The surface this binder covers is a patch of β-strands, bordered by a tyrosine-bearing loop and by the helix and short tail that end the chain. It belongs to an HTH LytTR-type domain-containing protein from Vagococcus, of which the sequence here may be a single domain.

Target: MNTYVKVNNHISNATIHFLKNHLYITSHQGYFKGQTISLKCQDIYYVTSTSVFGGKQICFSYENTYYTLYTQGLGMADYFERHLGL

Starting antibody Fv: VH: EVQLQQSGPGLVKPSQTLSLTCAISGDSVSSKGYHWNWIRQSPSRGLEWLGRTQFRIGRTNDYAVSVKSRITINPDTSKNQFSLQLNSVTPEDTAVYYCARLPPFSSDDPHRSGLDVWGQGTMVTVSS VL: QAVVTQPASVSGSPGQSITISCTGTSSDVGFLRLVSWYQQHPGKAPKLIIYEVSKRPSGISYRFSGSKSGNTASLTISGLQAEDEANYYCSSLNKETSFGGGTKVTVL

Structure prediction before any mutation:
Amino acid sequence: MNTYVKVNNHISNATIHFLKNHLYITSHQGYFKGQTISLKCQDIYYVTSTSVFGGKQICFSYENTYYTLYTQGLGMADYFERHLGL
Amino acid sequence: EVQLQQSGPGLVKPSQTLSLTCAISGDSVSSKGYHWNWIRQSPSRGLEWLGRTQFRIGRTNDYAVSVKSRITINPDTSKNQFSLQLNSVTPEDTAVYYCARLPPFSSDDPHRSGLDVWGQGTMVTVSS
Amino acid sequence: QAVVTQPASVSGSPGQSITISCTGTSSDVGFLRLVSWYQQHPGKAPKLIIYEVSKRPSGISYRFSGSKSGNTASLTISGLQAEDEANYYCSSLNKETSFGGGTKVTVL
């Protein structure tokens, strides 16, 4: 599933998928192009979901790094929320 | 208006378990993105955060290292409350205990609001 | 573990401005991105007055302002009034939430 992701202060288009209690983020541009970040869902903290115009922003922290998943439409938001246990 | 109402015994004997509850009105313990905290305050240590929970499937609570081996915080959706259990207490655990709400953040800026609603406080004395 | 440091006391006369500092003490707490400030009068629970460094909750007087420079966050109380006499705590909202030792504000 592709969307924009913010990692600390850097925004990029990325592929997001959940597999066996891990969240994988693969950036398609910028410094981290082609790199895959693997996060254990159990170690993700400060998980939030906030409504914005046209979608939701799903925010969380992992090992002192701050993440925002930008969504378009309720289907993508529901996918992220469900896998993050919201 | 959101209110947090604490309850629990004010006197606990050493080596026993301190148990407190925080009842929520005007909000739900299961509200998405909300975190529910316990804090204590003593003259010698000031304000000390103990831990937080979020009603989330597969959750890992965050606990202060100083109490991590002894503490449990649980939400209870049926009673709309959350609890504190602190095992094996000593006189060093004597303090005023507070519960507090941390609302979800929004937007792409730093998104922690602060602890915006606090319970009234419960004085807990650990003494034989 | 985040550790933040505050002065023990600050005093001022009515109508003056005072500033309370909150400084991070190590590389693991040197970034005070998510700082909040609490006011506590004797016998009362703490009250949130500033969150996210500089934002005021609804109902908090504009006389309270917050800022940050480097590893130091600051709370400024302008137009100091008698009811401002209280203890003030900063907090850093990392994975472990950390509170400063508190600052007693005395209105002379």
């Amino acid at each position: 599933m592709n969307t924009y992701v913010k990692v600390n202060n850097h925004i990029s288009n990325a592929t997001i998928h959940f597999l066996k209690n891990h969240l994988y983020i693969t950036s398609h541009q910028g410094y981290f192009k082609g790199q895959t970040i693997s996060l254990k869902c159990q170690d993700i903290y400060y998980v939030t979901s906030t409504s914005v115009f046209g979608g939701k922003q799903i925010c969380f922290s992992y090992e002192n790094t701050y993440y925002t998943l930008y969504t378009q439409g309720l289907g993508m938001a529901d996918y992220f929320e469900r896998h993050l246990g919201l | 208006e959101v209110q947090l109402q604490q309850s629990g015994p004010g006197l606990v004997k050493p080596s026993q378990t301190l148990s407190l509850t925080c009842a929520i009105s005007g909000d739900s313990v299961s509200s998405k993105g909300y975190h529910w905290n316990w804090i204590r305050q003593s003259p010698s240590r000031g304000l000390e955060w103990l831990g937080r929970t979020q009603f989330r499937i597969g959750r890992t609570n965050d606990y202060a290292v100083s109490v991590k081996s002894r503490i449990t915080i649980n939400p209870d959706t049926s009673k709309n409350q959350f609890s504190l259990q602190l095992n094996s207490v000593t006189p060093e655990d004597t303090a005023v205990y507070y519960c507090a709400r941390l609302p979800p953040f929004s937007s792409d800026d730093p998104h922690r609001s602060g602890l915006d609603v606090w319970g009234q406080g419960t004085m807990v004395t650990v003494s034989s | 573990q985040a550790v933040v440091t505050q002065p023990a006391s600050v005093s001022g006369s009515p109508g003056q401005s005072i500033t309370i500092s909150c400084t991070g003490t190590s590389s693991d707490v040197g970034f005070l991105r998510l700082v909040s400030w609490y006011q506590q009068h004797p016998g009362k629970a703490p009250k949130l007055i500033i969150y996210e460094v500089s934002k005021r909750p609804s109902g908090i007087s504009y006389r309270f302002s917050g800022s940050k420079s480097g590893n130091t966050a600051s709370l400024t109380i302008s137009g100091l009034q008698a009811e401002d006499e209280a203890n003030y705590y900063c907090s850093s909202l990392n994975k472990e939430t950390s509170f400063g030792g508190g600052t007693k504000v005395t209105v002379l």

All structures here are modeled, so read every effect on binding as a prediction, not a measurement. Binder residues are marked HC (heavy chain) or LC (light chain) and numbered sequentially along each chain; unmarked residues belong to the target.

At the outset, several HC side chains surround Tyr46, CDR-H2 lies against the tail at Gly85 and Leu86, and HC Lys32 forms a salt bridge with Glu81. Each round alters the best design so far, called the parent.

In round 1, HC Ile57 to Gly is predicted to impair binding. HC Ile57 makes a backbone-to-backbone hydrogen bond with Gly85, whereas the variant cannot be placed reliably. Glycine retains the atoms for that bond, so the cost may come from loosening a loop that a branched side chain restrains.

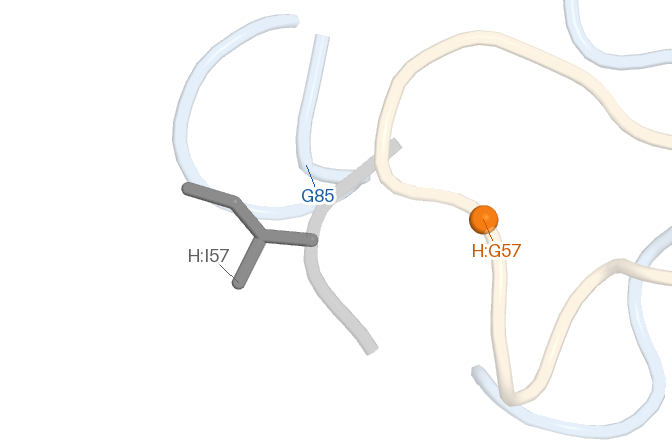
HC Ile57 to Gly near Gly85, overlaid on the parent's pose, with the old side chain gray, the new residue orange and the target blue. Dashes in these pictures mark polar contacts in a single prediction; only those that persist from model to model count as bonds in the text.

Round 2 combines HC Phe55 to Thr, HC Phe105 to Leu and LC Arg33 to Gly, and ranks far worse. In the parent, HC Phe105 rests against Tyr46, Thr48 and Cys59, HC Phe55 grazes Gly85, and LC Arg33 has no lasting contact. The variant's position is uncertain, and no single replacement can be blamed.

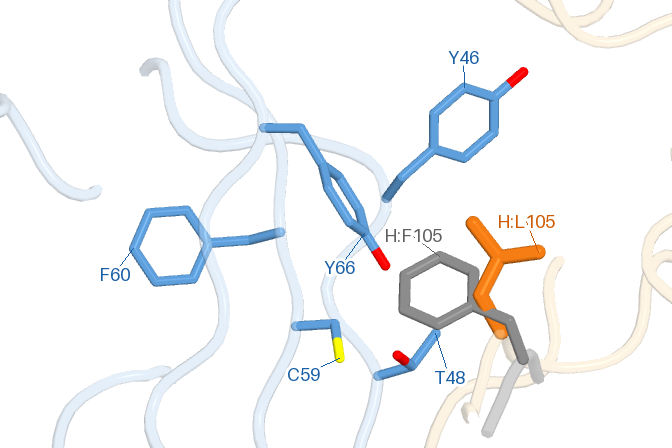
HC Phe105 to Leu on the parent's pose, with Tyr46, Thr48, Cys59 and Tyr66.

In round 3, HC Arg56 to Asn is strongly disfavored by the calculation. The arginine hydrogen-bonds to the backbones of Ile44 and Leu84 while lying against Val47, Leu84, Gly85 and Leu86. No dependable arrangement emerges with asparagine, which is probably too short to span these two segments.

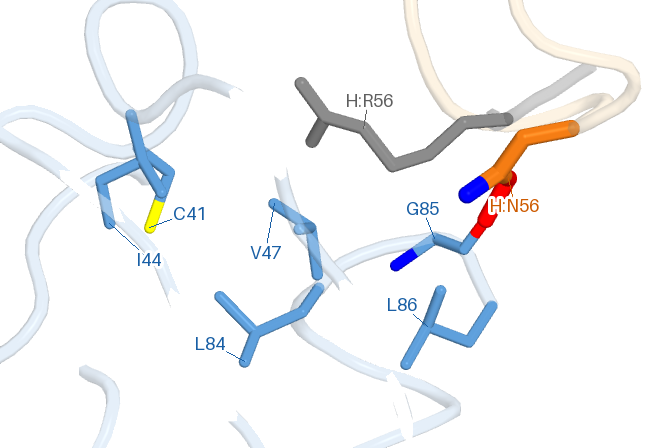
HC Arg56 to Asn, with Ile44, Val47 and Leu84 through Leu86.

Round 4, HC Ser107 to Thr, ranks about the same, so the parent stays. A hydrogen bond from the serine's backbone to Gln57 gives way to packing against Thr50 and Val52, and LC Arg33 gains contact with Tyr66. The trade appears to be even.

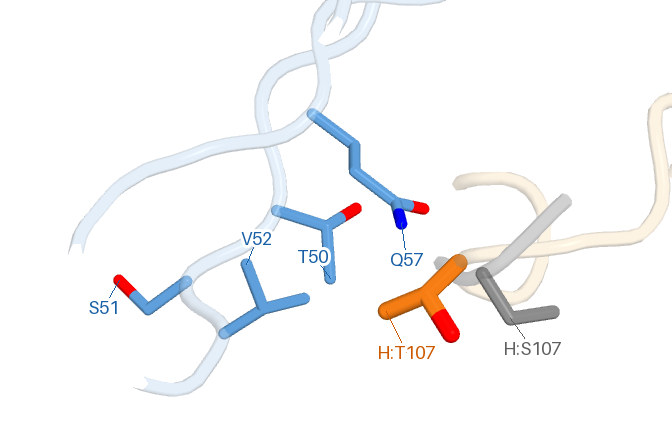
HC Ser107 to Thr, with Thr50, Val52 and Gln57.

With HC His111 to Thr, HC Arg112 to Ala and LC Arg33 to Glu, the round 5 variant is predicted to bind worse. The parent's HC His111 leans on Tyr66, and HC Arg112 both packs against Tyr46 and bonds to its backbone; LC Arg33 has no steady partner. Losing the tyrosine contacts may matter, but the replacements are not separated and the new geometry is unresolved.

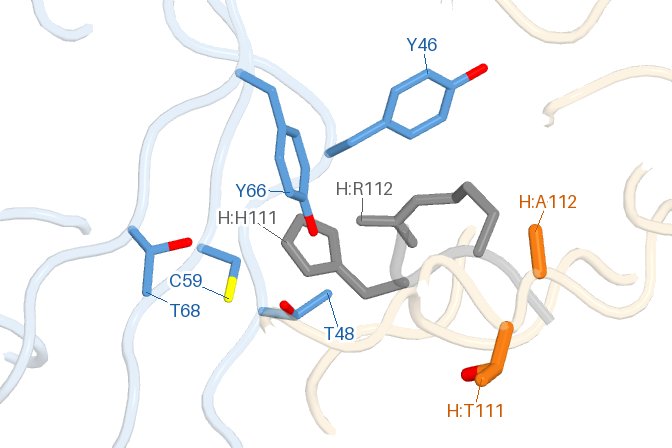
HC His111 to Thr and HC Arg112 to Ala, with Tyr46, Thr48 and Tyr66.

In round 6, HC Gly58 to Met ranks worse. The glycine only brushes Gln42, and the variant has no trustworthy placement, so contacts explain little. A long side chain may be hard to accommodate at this point in CDR-H2.

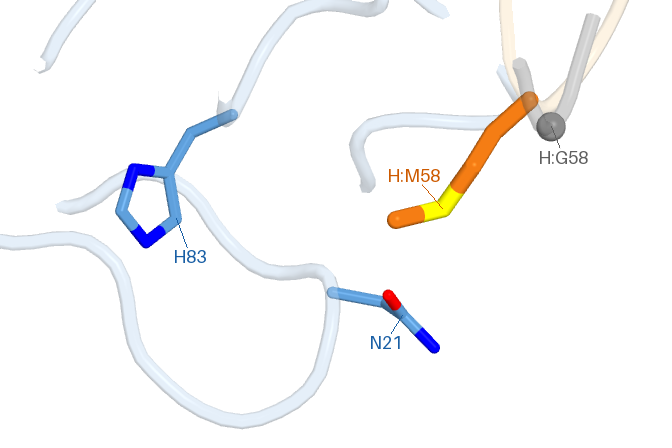
HC Gly58 to Met, with Asn21 and His83.

Round 7, HC Phe105 to Ala, leaves predicted binding essentially unchanged and is not kept. Packing against Tyr46, Thr48 and Cys59 disappears, and a backbone hydrogen bond to Thr50 fades to a light touch. A well-connected residue can thus be dispensable, which suggests that losing this ring does not alone explain round 2.

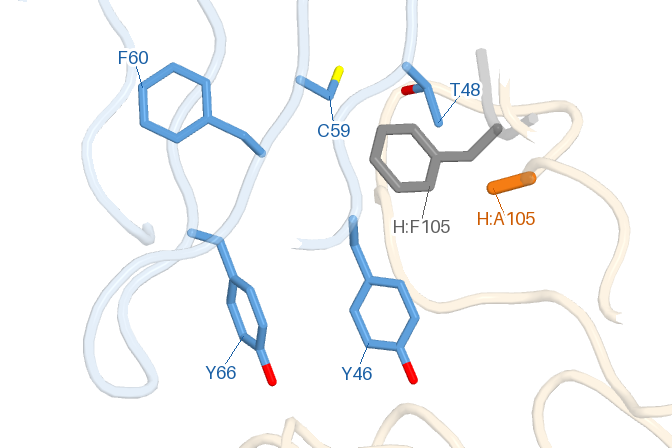
HC Phe105 to Ala, with Tyr46, Thr48, Cys59 and Tyr66.

In round 8, HC Gly33 to Ser is predicted to improve binding and gives a new parent. Glycine at this CDR-H1 position skims Val47, Thr48 and Leu86, whereas serine sits against Thr48 and hydrogen-bonds to the Ser49 backbone. A small hydroxyl side chain seems well suited to the strand's available backbone groups, outweighing the loss of the HC Phe105 bond to Thr50.

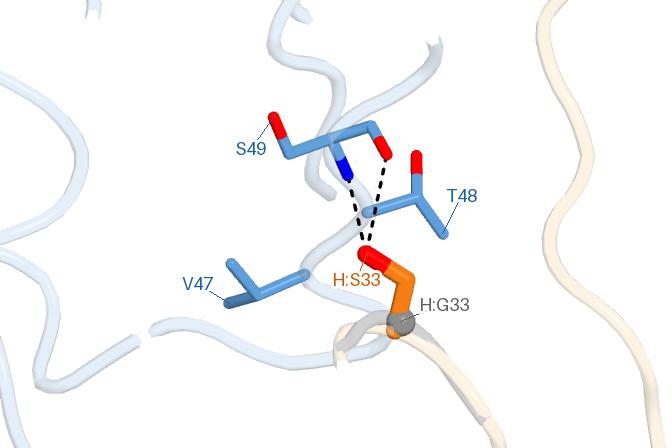
HC Gly33 to Ser, with Val47, Thr48 and Ser49.

Round 9, HC Pro104 to His, is disfavored by the calculation. Histidine keeps the proline's contact with Thr48, reaches Cys59 and hydrogen-bonds to Thr50. However, the binder shifts, and although CDR-H1 gains hydrogen bonds, HC His35 leaves Tyr46 and HC Gln54 loses its bond to Val47. Proline's compact, rigid ring may preserve a better overall fit.

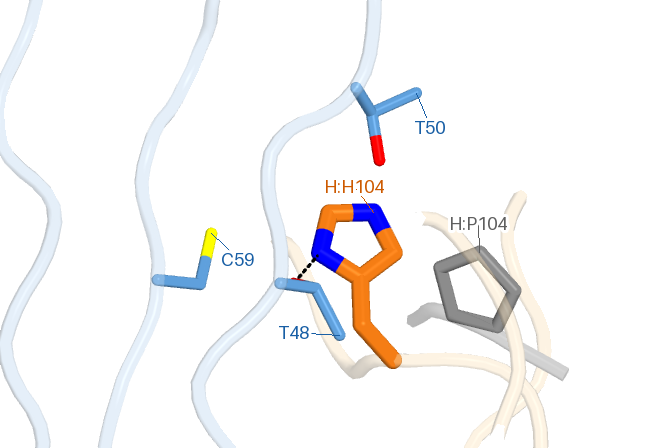
HC Pro104 to His, with Thr48, Thr50 and Cys59.

Together, HC Lys32 to Val, LC Phe31 to Lys and LC Asn94 to Phe are predicted to impair binding in round 10. Valine escapes the like charge of Lys56 but forfeits the Glu81 salt bridge. LC position 31 loses its packing against Asn64 and Tyr66, while LC Phe94 keeps a backbone bond to Tyr46 and adds contact with Asn64. Either loss could contribute.

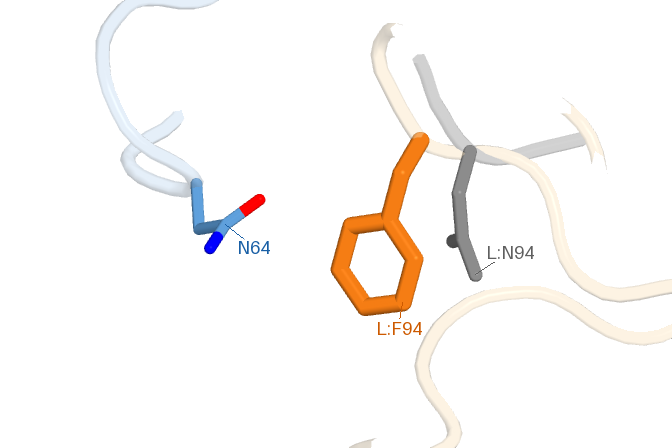
LC Asn94 to Phe, with Asn64.

Round 11 brings HC Arg52 to Ser, HC Arg56 to Lys and HC Thr60 to Val, and ranks worse. Serine hardly reaches Tyr46, which HC Arg52 both covers and hydrogen-bonds. Lysine stays against Gly85 and Leu86 but lacks the bond to the Leu84 backbone, and valine has no hydroxyl to offer the Gln42 backbone. The binder also moves, losing the LC Asn94 bond to Tyr46, so the cost may be shared.

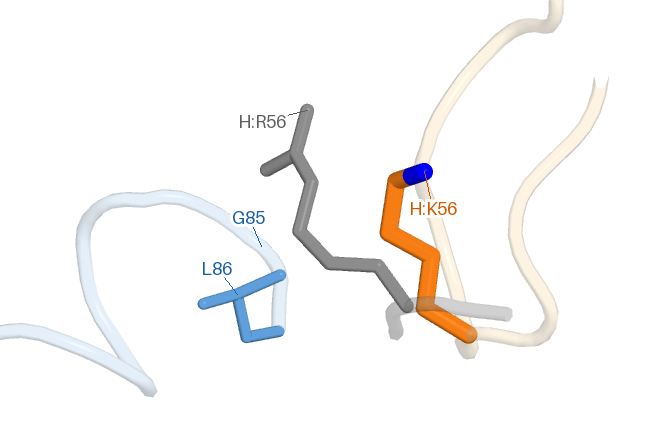
HC Arg56 to Lys near Gly85 and Leu86, with the parent overlaid on the new pose.

In round 12, HC Thr60 to Gln ranks level with the parent and is set aside. The hydrogen bond to the Gln42 backbone goes, and glutamine finds no regular partner. That bond seems to be worth little, which points toward the arginine replacements in round 11.

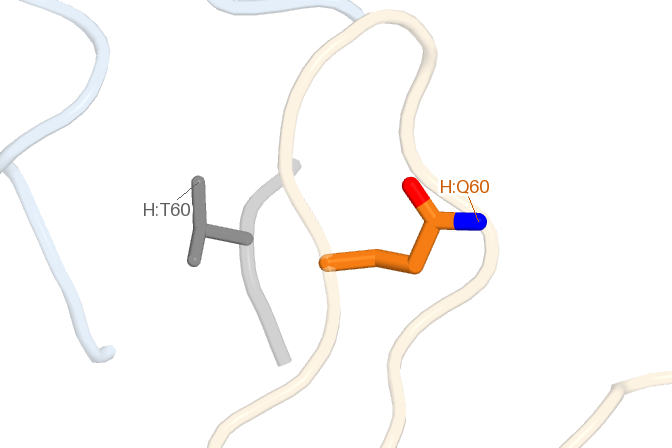
HC Thr60 to Gln, with the parent overlaid on the new pose and no target residue near enough to draw.

Round 13 joins HC Gly58 to Ser, LC Phe31 to Leu and LC Leu93 to Phe, a set that is favored by the calculation and carried forward. HC Ser58 pairs its backbone with that of Gly85, where glycine has no stable contact. In CDR-L3, LC Phe93 packs against Tyr46, and its backbone bond switches from Tyr46 to Tyr66. LC Leu31 keeps only slight contact with Asn64, giving up the packing there and at Tyr66.

Elsewhere, HC Lys32 gains a backbone bond with Ser49 and HC Ser33 bonds to Thr50, while HC Ser33 and HC Arg56 shed some packing. Aromatic contact and added hydrogen bonds plausibly help, but no replacement is tested alone.

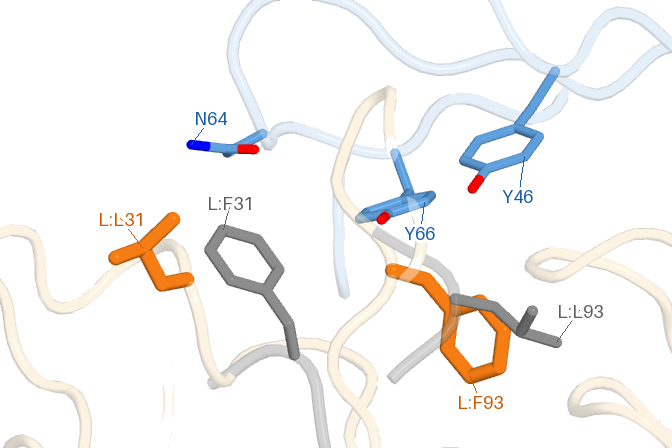
LC Leu93 to Phe and LC Phe31 to Leu, with Tyr46, Asn64 and Tyr66.

The round 14 reversal, HC Ser33 to Gly, is predicted to bind far worse. Hydrogen bonds to the Ser49 backbone and Thr50 vanish, leaving a faint contact with Val47. The binder shifts and HC Lys32 also parts from Ser49, suggesting that the serine holds this stretch of CDR-H1 against the strand. Serine stays.

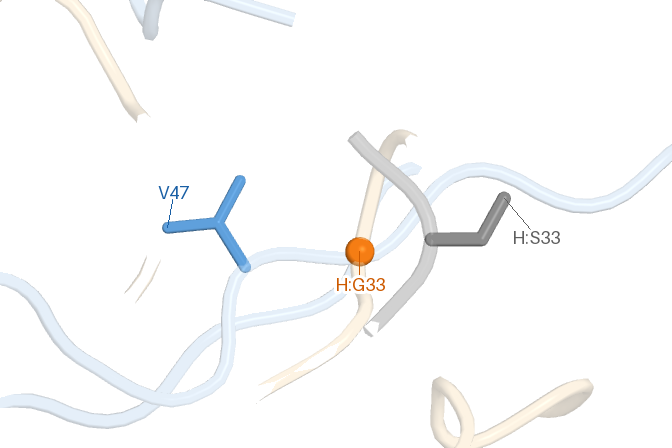
HC Ser33 to Gly near Val47, with the parent overlaid on the new pose.

In round 15, LC Leu32 to Ser ranks better and is kept. The leucine has no consistent contact, and serine only just meets Asn64 and Tyr66. The LC Arg33 backbone gains a bond to Asn64, but bonds from LC Asp28 to Asn64 and LC Phe93 to Tyr66 are lost, as is HC His111 packing against Thr50. A smaller residue may let CDR-L1 settle, though the contacts do not clearly explain the gain.

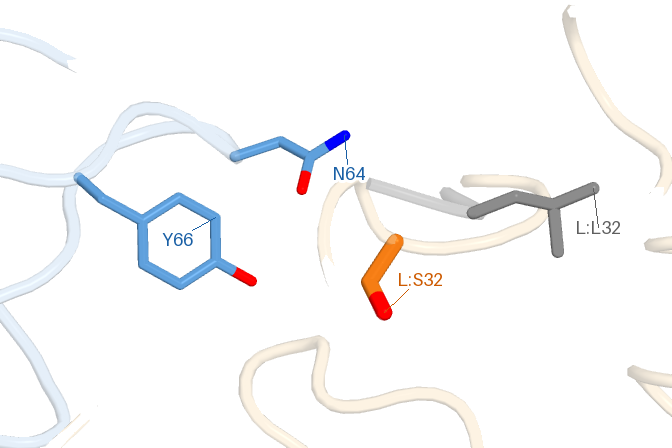
LC Leu32 to Ser near Asn64 and Tyr66, with the parent overlaid on the new pose.

The best design overall carries HC Gly33 to Ser, HC Gly58 to Ser, LC Phe31 to Leu, LC Leu32 to Ser and LC Leu93 to Phe. It is predicted to bind far better than the starting design, and its interface is modeled with confidence.

Final design: VH: EVQLQQSGPGLVKPSQTLSLTCAISGDSVSSKSYHWNWIRQSPSRGLEWLGRTQFRISRTNDYAVSVKSRITINPDTSKNQFSLQLNSVTPEDTAVYYCARLPPFSSDDPHRSGLDVWGQGTMVTVSS VL: QAVVTQPASVSGSPGQSITISCTGTSSDVGLSRLVSWYQQHPGKAPKLIIYEVSKRPSGISYRFSGSKSGNTASLTISGLQAEDEANYYCSSFNKETSFGGGTKVTVL

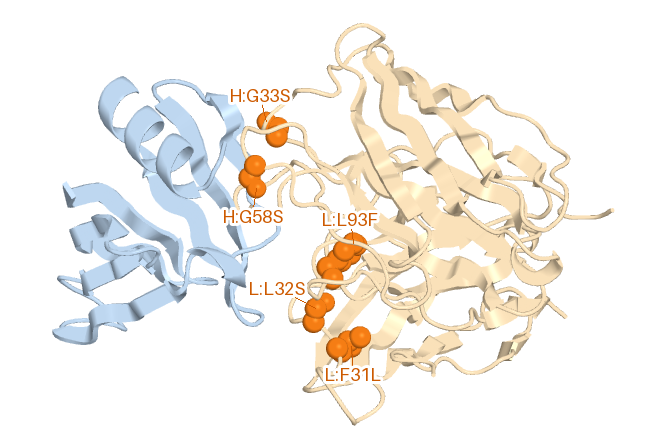
The final complex, with the target pale blue, the binder pale orange and the replaced side chains as orange spheres.

For this target, the predictions favor enclosing Tyr46 with aromatic and nonpolar surfaces (HC His35, HC Leu102, LC Phe93) and hydrogen-bond partners (HC Arg52, LC Thr97, the LC Asn94 backbone). The clearest preference is for a small hydroxyl side chain at HC 33, facing Ser49 and Thr50. Next to it, the best design retains HC Lys32 opposite Glu81. Along the tail, the calculation prefers long, charged HC Arg56 and branched HC Ile57; it also favors compact HC Pro104 over Thr48 and small, polar LC Ser32 near Asn64.

HC 60, 105 and 107 each tolerate the single replacement tried. The changes to avoid, by these predictions, are glycine at HC 33 or 57, a short side chain at HC 56, bulk at HC 58 or 104 and, less certainly, removing the Glu81 salt bridge or the arginines that start out against Tyr46.